# A Three-Helix Minibinder on a SPOR Domain, Residue by Residue

## The target surface and the starting design

The surface covered here has two characters. One side is a patch of strand and loop rich in acidic side chains. The other is a greasier stretch, where small and aliphatic side chains on the target's helices meet the edge of a neighbouring strand. A good binder has to answer both.

The target is the SPOR domain-containing protein from *Ferrovum myxofaciens*. SPOR domains are best known for binding peptidoglycan at bacterial division sites.

Target sequence: MNENIGESAASISVMLAILGVSESEYIRTQELAFAVLRENGTKCKFIRTAIERDPDDSNVYVQMGVFASSSKVIKMECELAVRLNDALCDWHADKLIFAFTPL

The binder is a 73-residue minibinder of three helices.

Starting sequence: MTKDEKIKKFVDDLIAELIKKHKVELNEKQKKIVRKALINAAKYLFDTPGMSDEEVKEELEKAFKELVKILKS

In silico complex, binder last:
Amino acid sequence: MNENIGESAASISVMLAILGVSESEYIRTQELAFAVLRENGTKCKFIRTAIERDPDDSNVYVQMGVFASSSKVIKMECELAVRLNDALCDWHADKLIFAFTPL
Amino acid sequence: MTKDEKIKKFVDDLIAELIKKHKVELNEKQKKIVRKALINAAKYLFDTPGMSDEEVKEELEKAFKELVKILKS
Repeated sequence: MNENIGESAASISVMLAILGVSESEYIRTQELAFAVLRENGTKCKFIRTAIERDPDDSNVYVQMGVFASSSKVIKMECELAVRLNDALCDWHADKLIFAFTPL
Repeated sequence: MTKDEKIKKFVDDLIAELIKKHKVELNEKQKKIVRKALINAAKYLFDTPGMSDEEVKEELEKAFKELVKILKS
């Protein structure tokens, strides 16, 4: 029943370790994602954290609902990508994803 | 083929098309950033009622150009 809503904290921690994503990288990514949300003045809500188990492309996926249009959400995703690229030399863009979803 | 696999293929094909069309050079890290951002955007664009594949391509092209501009600056 609960398996479709999100993953346990332990499963997420194990997957991040397997993927080579450090705790400091996770925390910094989260901080930058919240900074983008705050600076755009958008209302948001946490939706879920999931593990995408694709043989070629496994990742940890953090989904944040954002009360904004699709085009604004796309712009915010671009802003987050820039901040992560600037702040993290070895950012794991394909392993840890903070995704904004228009609500 | 699953929905996620269809979306990934659609985005991969589109990125290849857009790189050729706009004559853009991206290193491997930049390609990963662009791919991941466009896959995420495509997931919710395809779930938007009344949006055609062509409209999805148009929105993803806008996002691609914005990302390339940011990554090259």

Structures and binding effects alike are computed here, and however plausible they look, none has been measured.

In the starting model, helix 2 of the binder does most of the work. Its Ile33 lies against target residues Ala81 and Asn85, and its Tyr44 sits among Ser70, Val73, Ile74, Thr101 and Pro102. Binder lysines face the target's acids: Lys8 and Lys36 pair with Asp57, Lys32 with Asp94, and Lys43 with Glu52. Binder Asp4, on helix 1, also lies near Glu52. Helix 3 adds Leu67 and Ile70 against Cys78. Each variant below is compared with the parent sequence, meaning the best design so far.

## The Glu52 edge and the Tyr44 pocket

Variant K43P, scored against the target, shows a predicted loss in affinity, and the parent sequence stands. Lys43 lies on helix 2 and forms a salt bridge with the target's Glu52. The model does not place Pro43 reliably, so no new contact can be claimed for it. The likely problem is proline itself, which cannot supply the backbone hydrogen bond that a helix normally expects at that position.

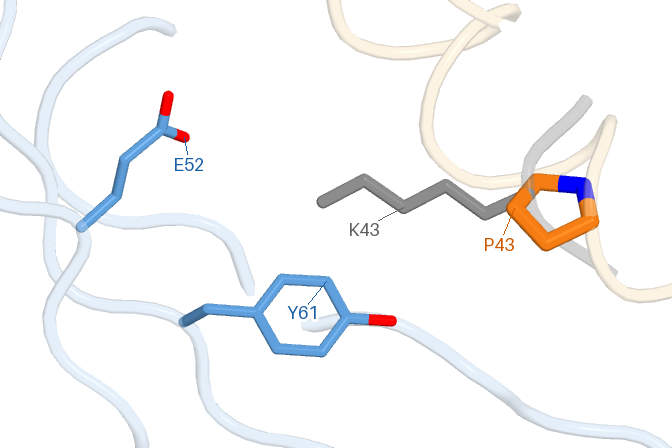
Close-up of K43P, with the old side chain in gray, the new one in orange, and target residues Glu52 and Tyr61 in blue. The close-ups each come from a single predicted structure, whose polar contacts are dashed; the text goes by what most predictions agree on, which may be fewer bonds.

If D4N is tested, it should come out ahead of the parent sequence, by a plain margin in the predictions; it is carried forward. Asp4, on helix 1, holds a negative charge close to the target's negative Glu52. Asn4 is neutral and hydrogen-bonds to Glu52 instead, so relief of charge repulsion probably explains the gain. Elsewhere, Lys32 now touches Ala93, Asn40 touches Ala99, and Lys43 touches Tyr61.

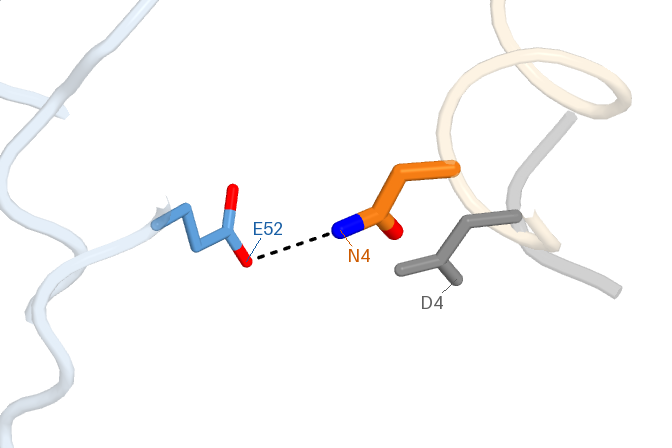
Close-up of D4N beside target residue Glu52.

Swap in Y44F and the binder ends up much stronger, according to the model; this becomes the new parent sequence. Tyr44, on helix 2, rests against target residues Val73, Thr101 and Pro102. Phe44 keeps those contacts and adds Ser70 and Ile74. The pocket is mostly nonpolar, so losing the polar hydroxyl probably helps the ring settle there. The gain comes despite lost contacts elsewhere: Lys32 gives up Ala93 and a hydrogen bond to the backbone of Trp91, and Ala63 gives up Ile74.

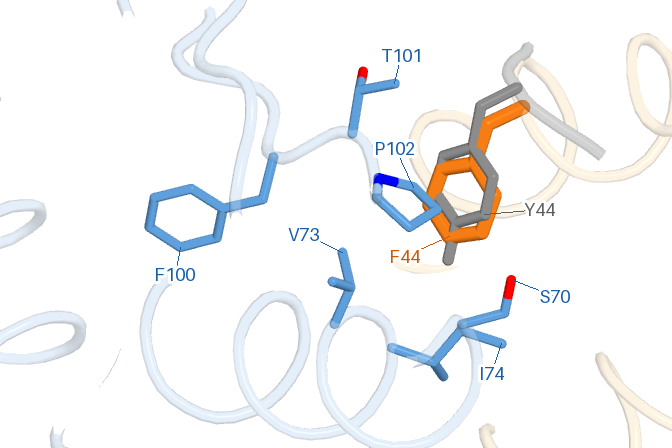
Close-up of Y44F among target residues Ser70, Val73, Ile74, Phe100, Thr101 and Pro102.

## The two ends of the helix 2 contact

The predicted outcome of K29N together with E59S is no real change in binding to the target, so the parent sequence is kept. Lys29, on helix 2, lies along the target's Asn85 and hydrogen-bonds to its backbone; the shorter Asn29 only grazes it. On helix 3, Glu59 and Ser59 alike make only marginal contact with Ile74. The Lys29 contacts therefore appear to matter little, although an effect of one replacement could be hiding an opposite effect of the other.

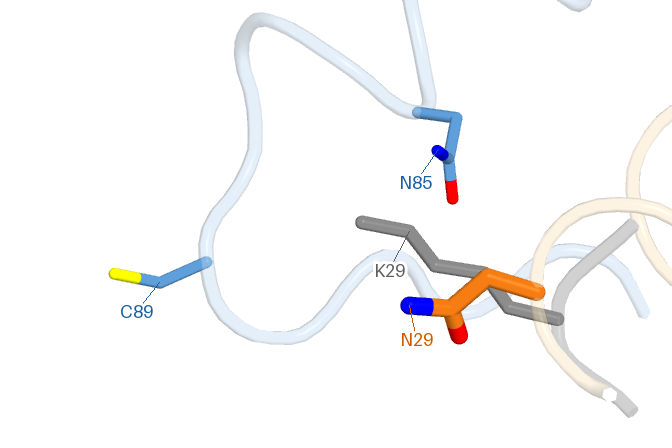
Close-up of K29N near target residues Asn85 and Cys89.

Variant H22Y plus N40Q, scored against the target, shows a large predicted loss in affinity; it is not carried forward. Residue 22, on helix 1, has no steady target contact before or after. Asn40, on helix 2, hydrogen-bonds to the target's Glu77 and to the backbone of Phe98, and touches Glu77 and Ala99. Gln40 hydrogen-bonds to Tyr61 instead, while resting on Glu77, Ile97 and Ala99. Exchanging two hydrogen bonds for one may be costly, but this pair cannot say which replacement is responsible.

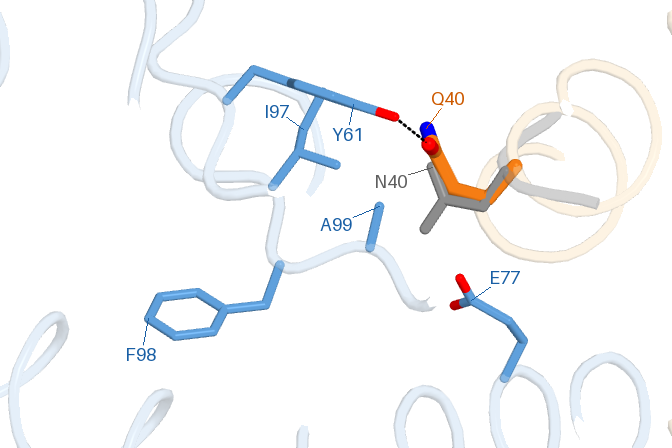
Close-up of N40Q near target residues Tyr61, Glu77, Ile97, Phe98 and Ala99.

## Helix 1 over Asp54

If K8E is tested, it should come out far behind the parent sequence, which remains in place. Lys8, on helix 1, forms a salt bridge with the target's Asp54. Glu8 puts a negative charge beside that negative residue, so an attraction becomes a repulsion, the probable reason for the predicted loss. Binder Glu5 also loses its contact with Pro55.

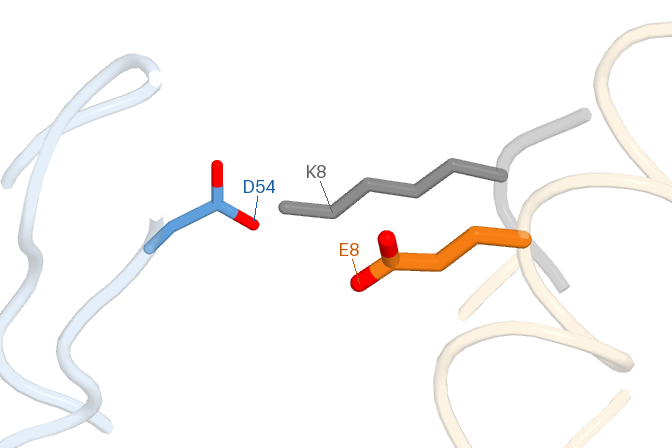
Close-up of K8E beside target residue Asp54.

Swap in K8P and the binder ends up far weaker in the predictions; the parent sequence is unchanged. Pro8 does touch the target's Asp54 and Pro55, and binder Arg35 picks up a salt bridge with Asp54. Even so, the salt bridge from Lys8 is gone, and Glu5 again leaves Pro55. Contact alone seems a poor substitute here for a positive charge on helix 1.

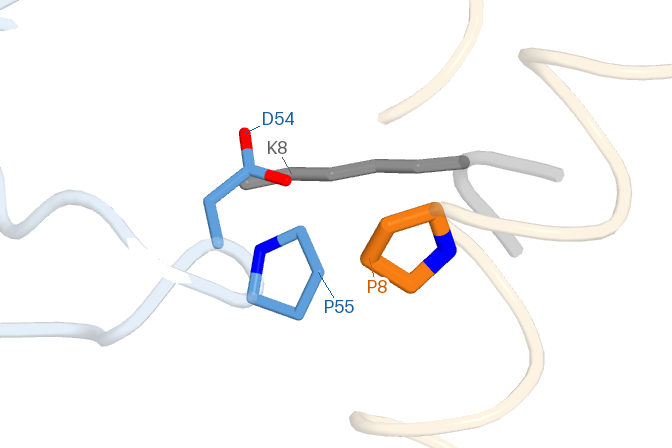
Close-up of K8P beside target residues Asp54 and Pro55.

## The middle of helix 2

The outcome of A37F with E66M is, by prediction, no real change in binding to the target, and neither replacement is kept. Ala37, on helix 2, only brushes Glu77, Cys78 and Ala81; Phe37 lies firmly on Glu77 and Cys78. On helix 3, Glu66 gives up a salt bridge with the target's Lys75, and Met66 rests on Cys78. The whole binder also shifts, and Ile33 trades Ala81 and Asn85 for Ala93. New contacts and lost ones may roughly cancel.

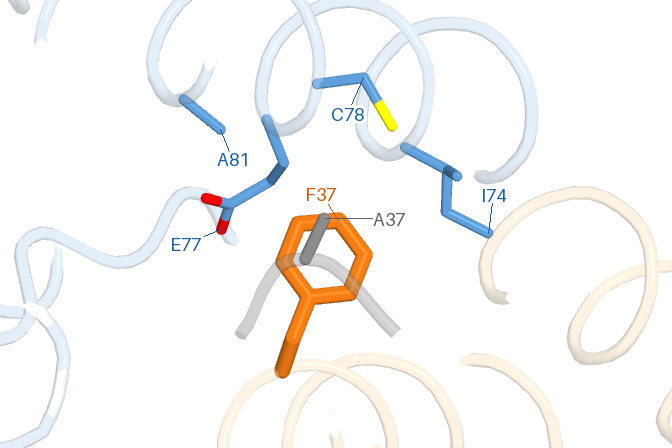
Close-up of A37F near target residues Ile74, Glu77, Cys78 and Ala81.

Variant A37F plus A41R, scored against the target, shows a large predicted loss in affinity, leaving the parent sequence as it was. Phe37 now covers Glu77, Cys78 and Ala81. Arg41, also on helix 2, keeps Ala41's contact with Ile74 and adds a salt bridge with Glu77. Yet the binder shifts again: Lys8 loses its salt bridge with Asp54, and Asn40 its hydrogen bond to Glu77. Those losses may outweigh the local gains, but the two replacements cannot be separated here.

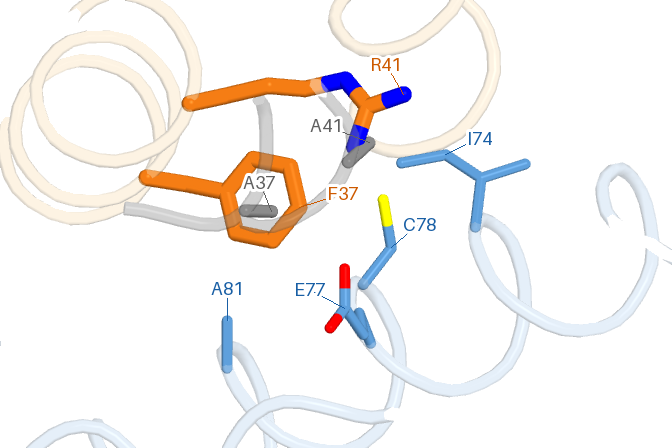
Close-up of A37F and A41R near target residues Ile74, Glu77, Cys78 and Ala81.

If I33Y is tested, it should come out far behind the parent sequence, which is retained. Ile33, on helix 2, is a compact aliphatic side chain set against the target's Ala81, Val82 and Asn85. Tyr33 keeps only Asn85. The larger, more polar ring probably fits this small nonpolar site badly.

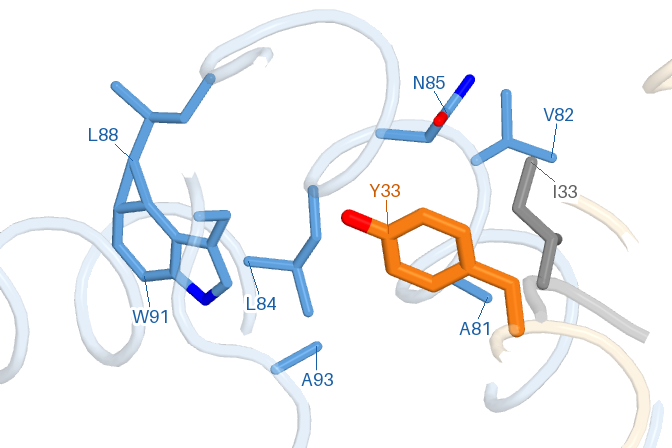
Close-up of I33Y near target residues Ala81, Val82, Leu84, Asn85, Leu88, Trp91 and Ala93.

Swap in N40Q, this time alone, and the binder ends up far weaker by prediction; the parent sequence holds. Gln40 still rests on the target's Glu77, Ile97 and Ala99, but both of Asn40's hydrogen bonds, to Glu77 and to the backbone of Phe98, disappear. Binder Leu45 also loses Ile74. The missing hydrogen bonds are the likeliest cause. This single replacement is enough for a large loss, so the earlier pair needs no contribution from H22Y to explain its result.

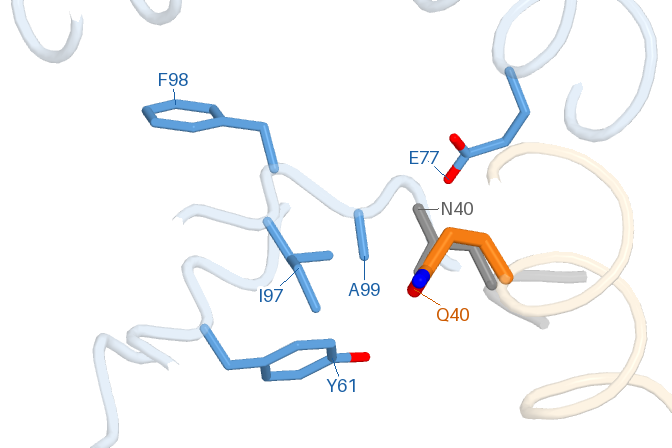
Close-up of N40Q alone, near target residues Tyr61, Glu77, Ile97, Phe98 and Ala99.

The outcome of I33R is a predicted loss of binding to the target, and the change is dropped. Arg33 leaves Ala81 and Val82, lying instead against Leu84, Asn85 and Ala93. Nearby, Lys29 gains a salt bridge with Asp90, and Lys32 touches Asp94. These additions do not rescue the design, perhaps because a charged side chain is a poor replacement for an aliphatic one at a nonpolar site.

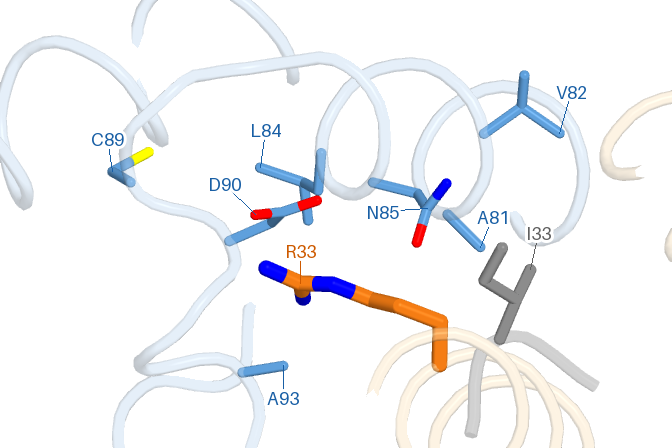
Close-up of I33R near target residues Ala81, Val82, Leu84, Asn85, Cys89, Asp90 and Ala93.

Variant K36M, scored against the target, shows a predicted loss in affinity; the parent sequence remains. Lys36, on helix 2, now only skims Leu84, Ala93 and Ile97. Met36 rests on the target's Trp91, and binder Glu5 gains Asp54. Against that, Leu45 loses Ile74 and Ile70 loses Val82. Those lost nonpolar contacts may account for the result, though the contacts do not settle it.

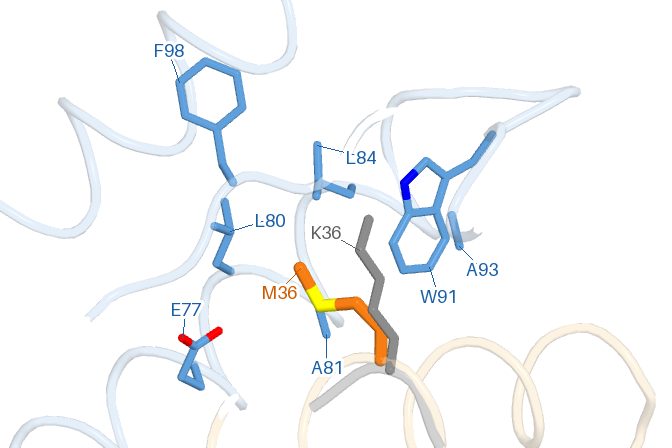
Close-up of K36M near target residues Glu77, Leu80, Ala81, Leu84, Trp91, Ala93 and Phe98.

If K36Y is tested, it should come out far ahead of the parent sequence, whose place it takes. Tyr36 spreads over the target's Ala81, Leu84, Trp91, Ala93 and Ile97, and its side chain hydrogen-bonds to the backbone of Phe98. A large aromatic ring with a polar hydroxyl can serve both roles, which probably drives the gain. Thr2 also gains a hydrogen bond to Asp54, Glu5 touches Asp54, and Lys32 hydrogen-bonds to the backbone of Trp91. Only Ile70's contact with Val82 is lost.

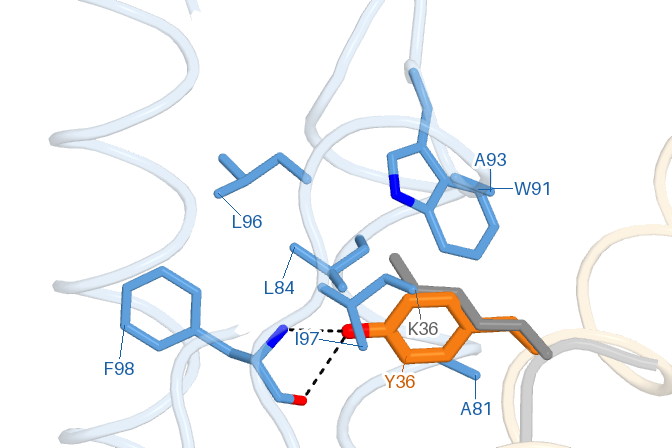
Close-up of K36Y near target residues Ala81, Leu84, Trp91, Ala93, Leu96, Ile97 and Phe98.

## From the acidic edge to helix 3 and back

Swap in E5Q and the binder ends up binding just like the parent sequence, so far as the model can tell; the replacement is not carried forward. Glu5, on helix 1, touches the target's Asp54 and Pro55 while holding a like charge near Asp54. Gln5 removes that repulsion but keeps only the Asp54 contact. The benefit and the loss may offset each other.

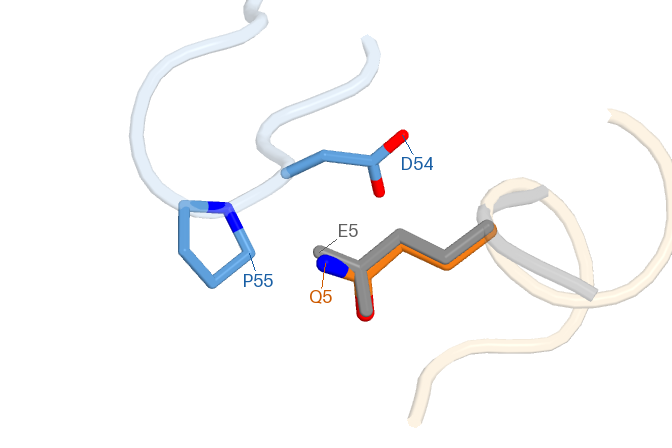
Close-up of E5Q beside target residues Asp54 and Pro55.

The outcome of N40L is a predicted loss of binding to the target, and Asn40 stays. Leu40 touches Glu77, Ile97 and Ala99, one residue more than Asn40 does, but it cannot hydrogen-bond to Glu77 through its side chain. That lost polarity is the probable cost. Around it, Arg35 gains a salt bridge with Asp94, while Tyr36 loses Leu84 and Glu5 loses Pro55.

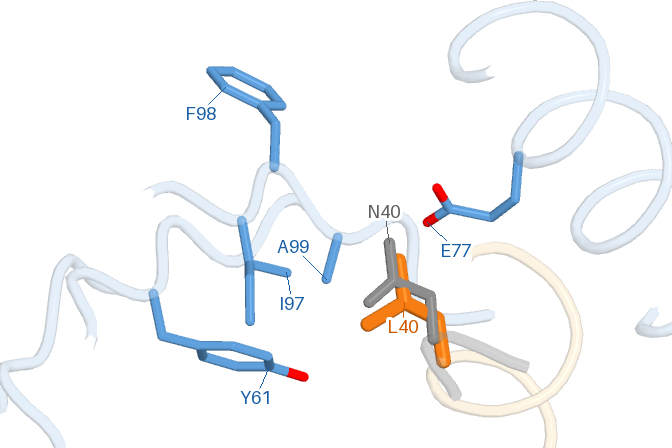
Close-up of N40L near target residues Tyr61, Glu77, Ile97, Phe98 and Ala99.

Variant L60N, scored against the target, shows no predicted change in affinity, and the parent sequence is kept. Residue 60, on helix 3, has no steady target contact as either leucine or asparagine, which fits the flat result. The one recorded difference is that Phe44 loses Thr101.

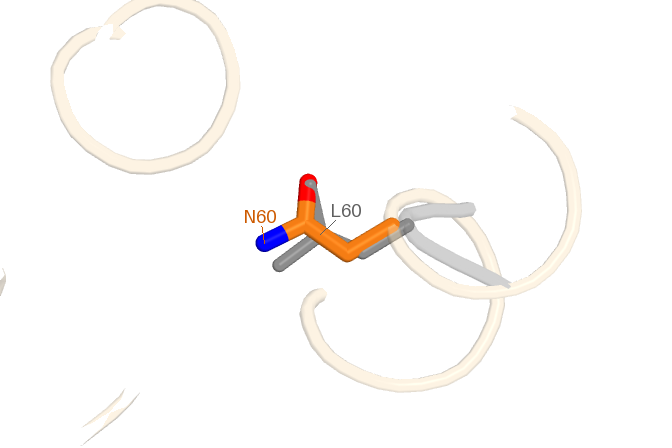
Close-up of L60N, with no target residue close enough to be drawn.

If E5Q and I33V are tested together, they should come out ahead of the parent sequence, by a plain predicted margin; both are carried forward. Gln5 keeps contact with the target's Asp54 and Pro55 without the like charge. Val33 still touches Ala81, Val82 and Asn85, and binder Ile70 regains Val82. Since E5Q alone is predicted to be neutral, the gain points to the smaller aliphatic Val33 or to the pairing; I33V alone is untested.

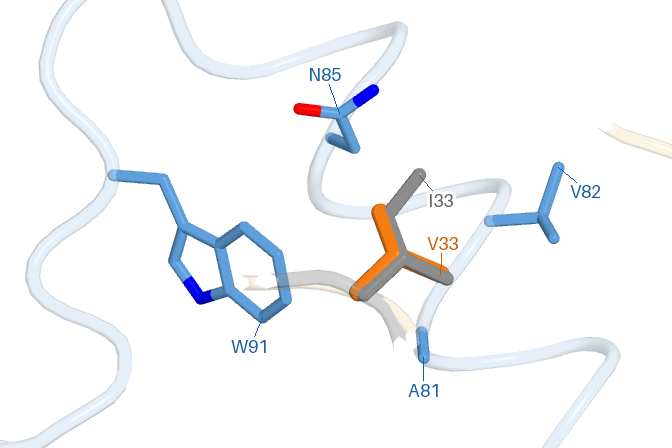
Close-up of I33V near target residues Ala81, Val82, Asn85 and Trp91.

Swap in T2K and K43I and the binder ends up binding just like the parent sequence in the predictions; neither is carried forward. Lys2, in the loop before helix 1, exchanges Thr2's hydrogen bond to Asp54 for a salt bridge with Glu52. Ile43 keeps the Tyr61 contact but gives up Lys43's salt bridge with Glu52. One positive charge thus replaces another beside Glu52, which may explain the balance. Asn4 loses its hydrogen bond to Glu52, and Gln5 exchanges its contacts with Asp54 and Pro55 for a hydrogen bond to Asp54.

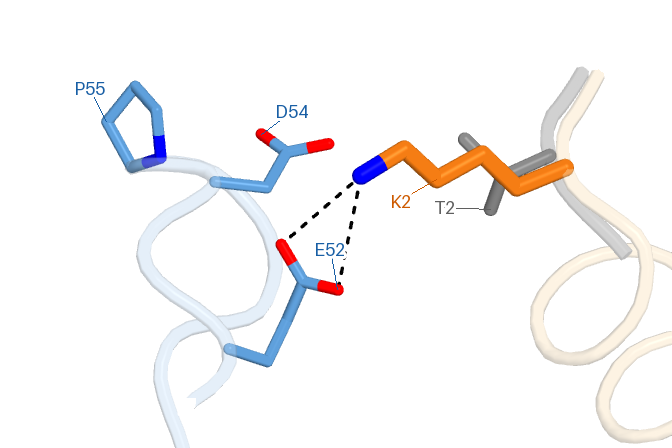
Close-up of T2K near target residues Glu52, Asp54 and Pro55.

## The finished interface

The best design overall carries D4N, E5Q, I33V, K36Y and Y44F, and is predicted to bind far more strongly than the starting design.

Final sequence: MTKNQKIKKFVDDLIAELIKKHKVELNEKQKKVVRYALINAAKFLFDTPGMSDEEVKEELEKAFKELVKILKS

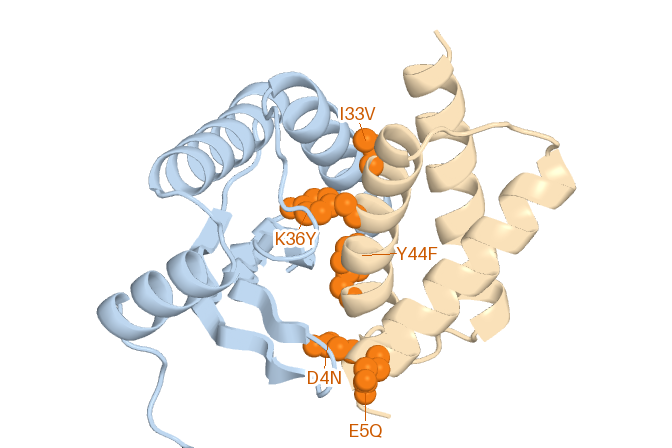
The whole final complex, with the target in pale blue, the binder in pale orange, and the side chains that differ from the start as orange spheres.

## What this target wants from a binder

Helix 2 carries most of the interface. At position 44 the predictions favor phenylalanine over tyrosine, in the pocket formed by Ser70, Val73, Ile74, Thr101 and Pro102. At position 36 they favor tyrosine, which combines broad aromatic contact with a hydrogen bond to the backbone of Phe98; methionine there is predicted to be worse than lysine.

Position 33 calls for a compact aliphatic side chain against Ala81, Val82 and Asn85. Tyrosine and arginine are both predicted to lose affinity, while valine looks favorable, with the reservation that it was tried only alongside E5Q. Position 40 favors asparagine: glutamine and leucine both touch the target, yet both lose the hydrogen bond to Glu77 and are predicted to bind less well.

On helix 1, the target's acids favor positive or neutral partners. Lysine at position 8 suits Asp54, and both glutamate and proline there are predicted to be costly. Asparagine at position 4 is preferred to aspartate beside Glu52. At position 5, removing the negative charge is neutral by itself.

What to avoid, then, is negative charge facing Glu52 or Asp54, proline within the contacting helices, and bulky or charged side chains at position 33. Position 43 tolerates isoleucine when Lys2 is also present, so its lysine may not be essential. A41R should be treated with caution, since it was seen only with A37F, in a design predicted to be much weaker. Above all, an added contact is not automatically a gain: several variants touch more of the target and are still predicted to bind less well.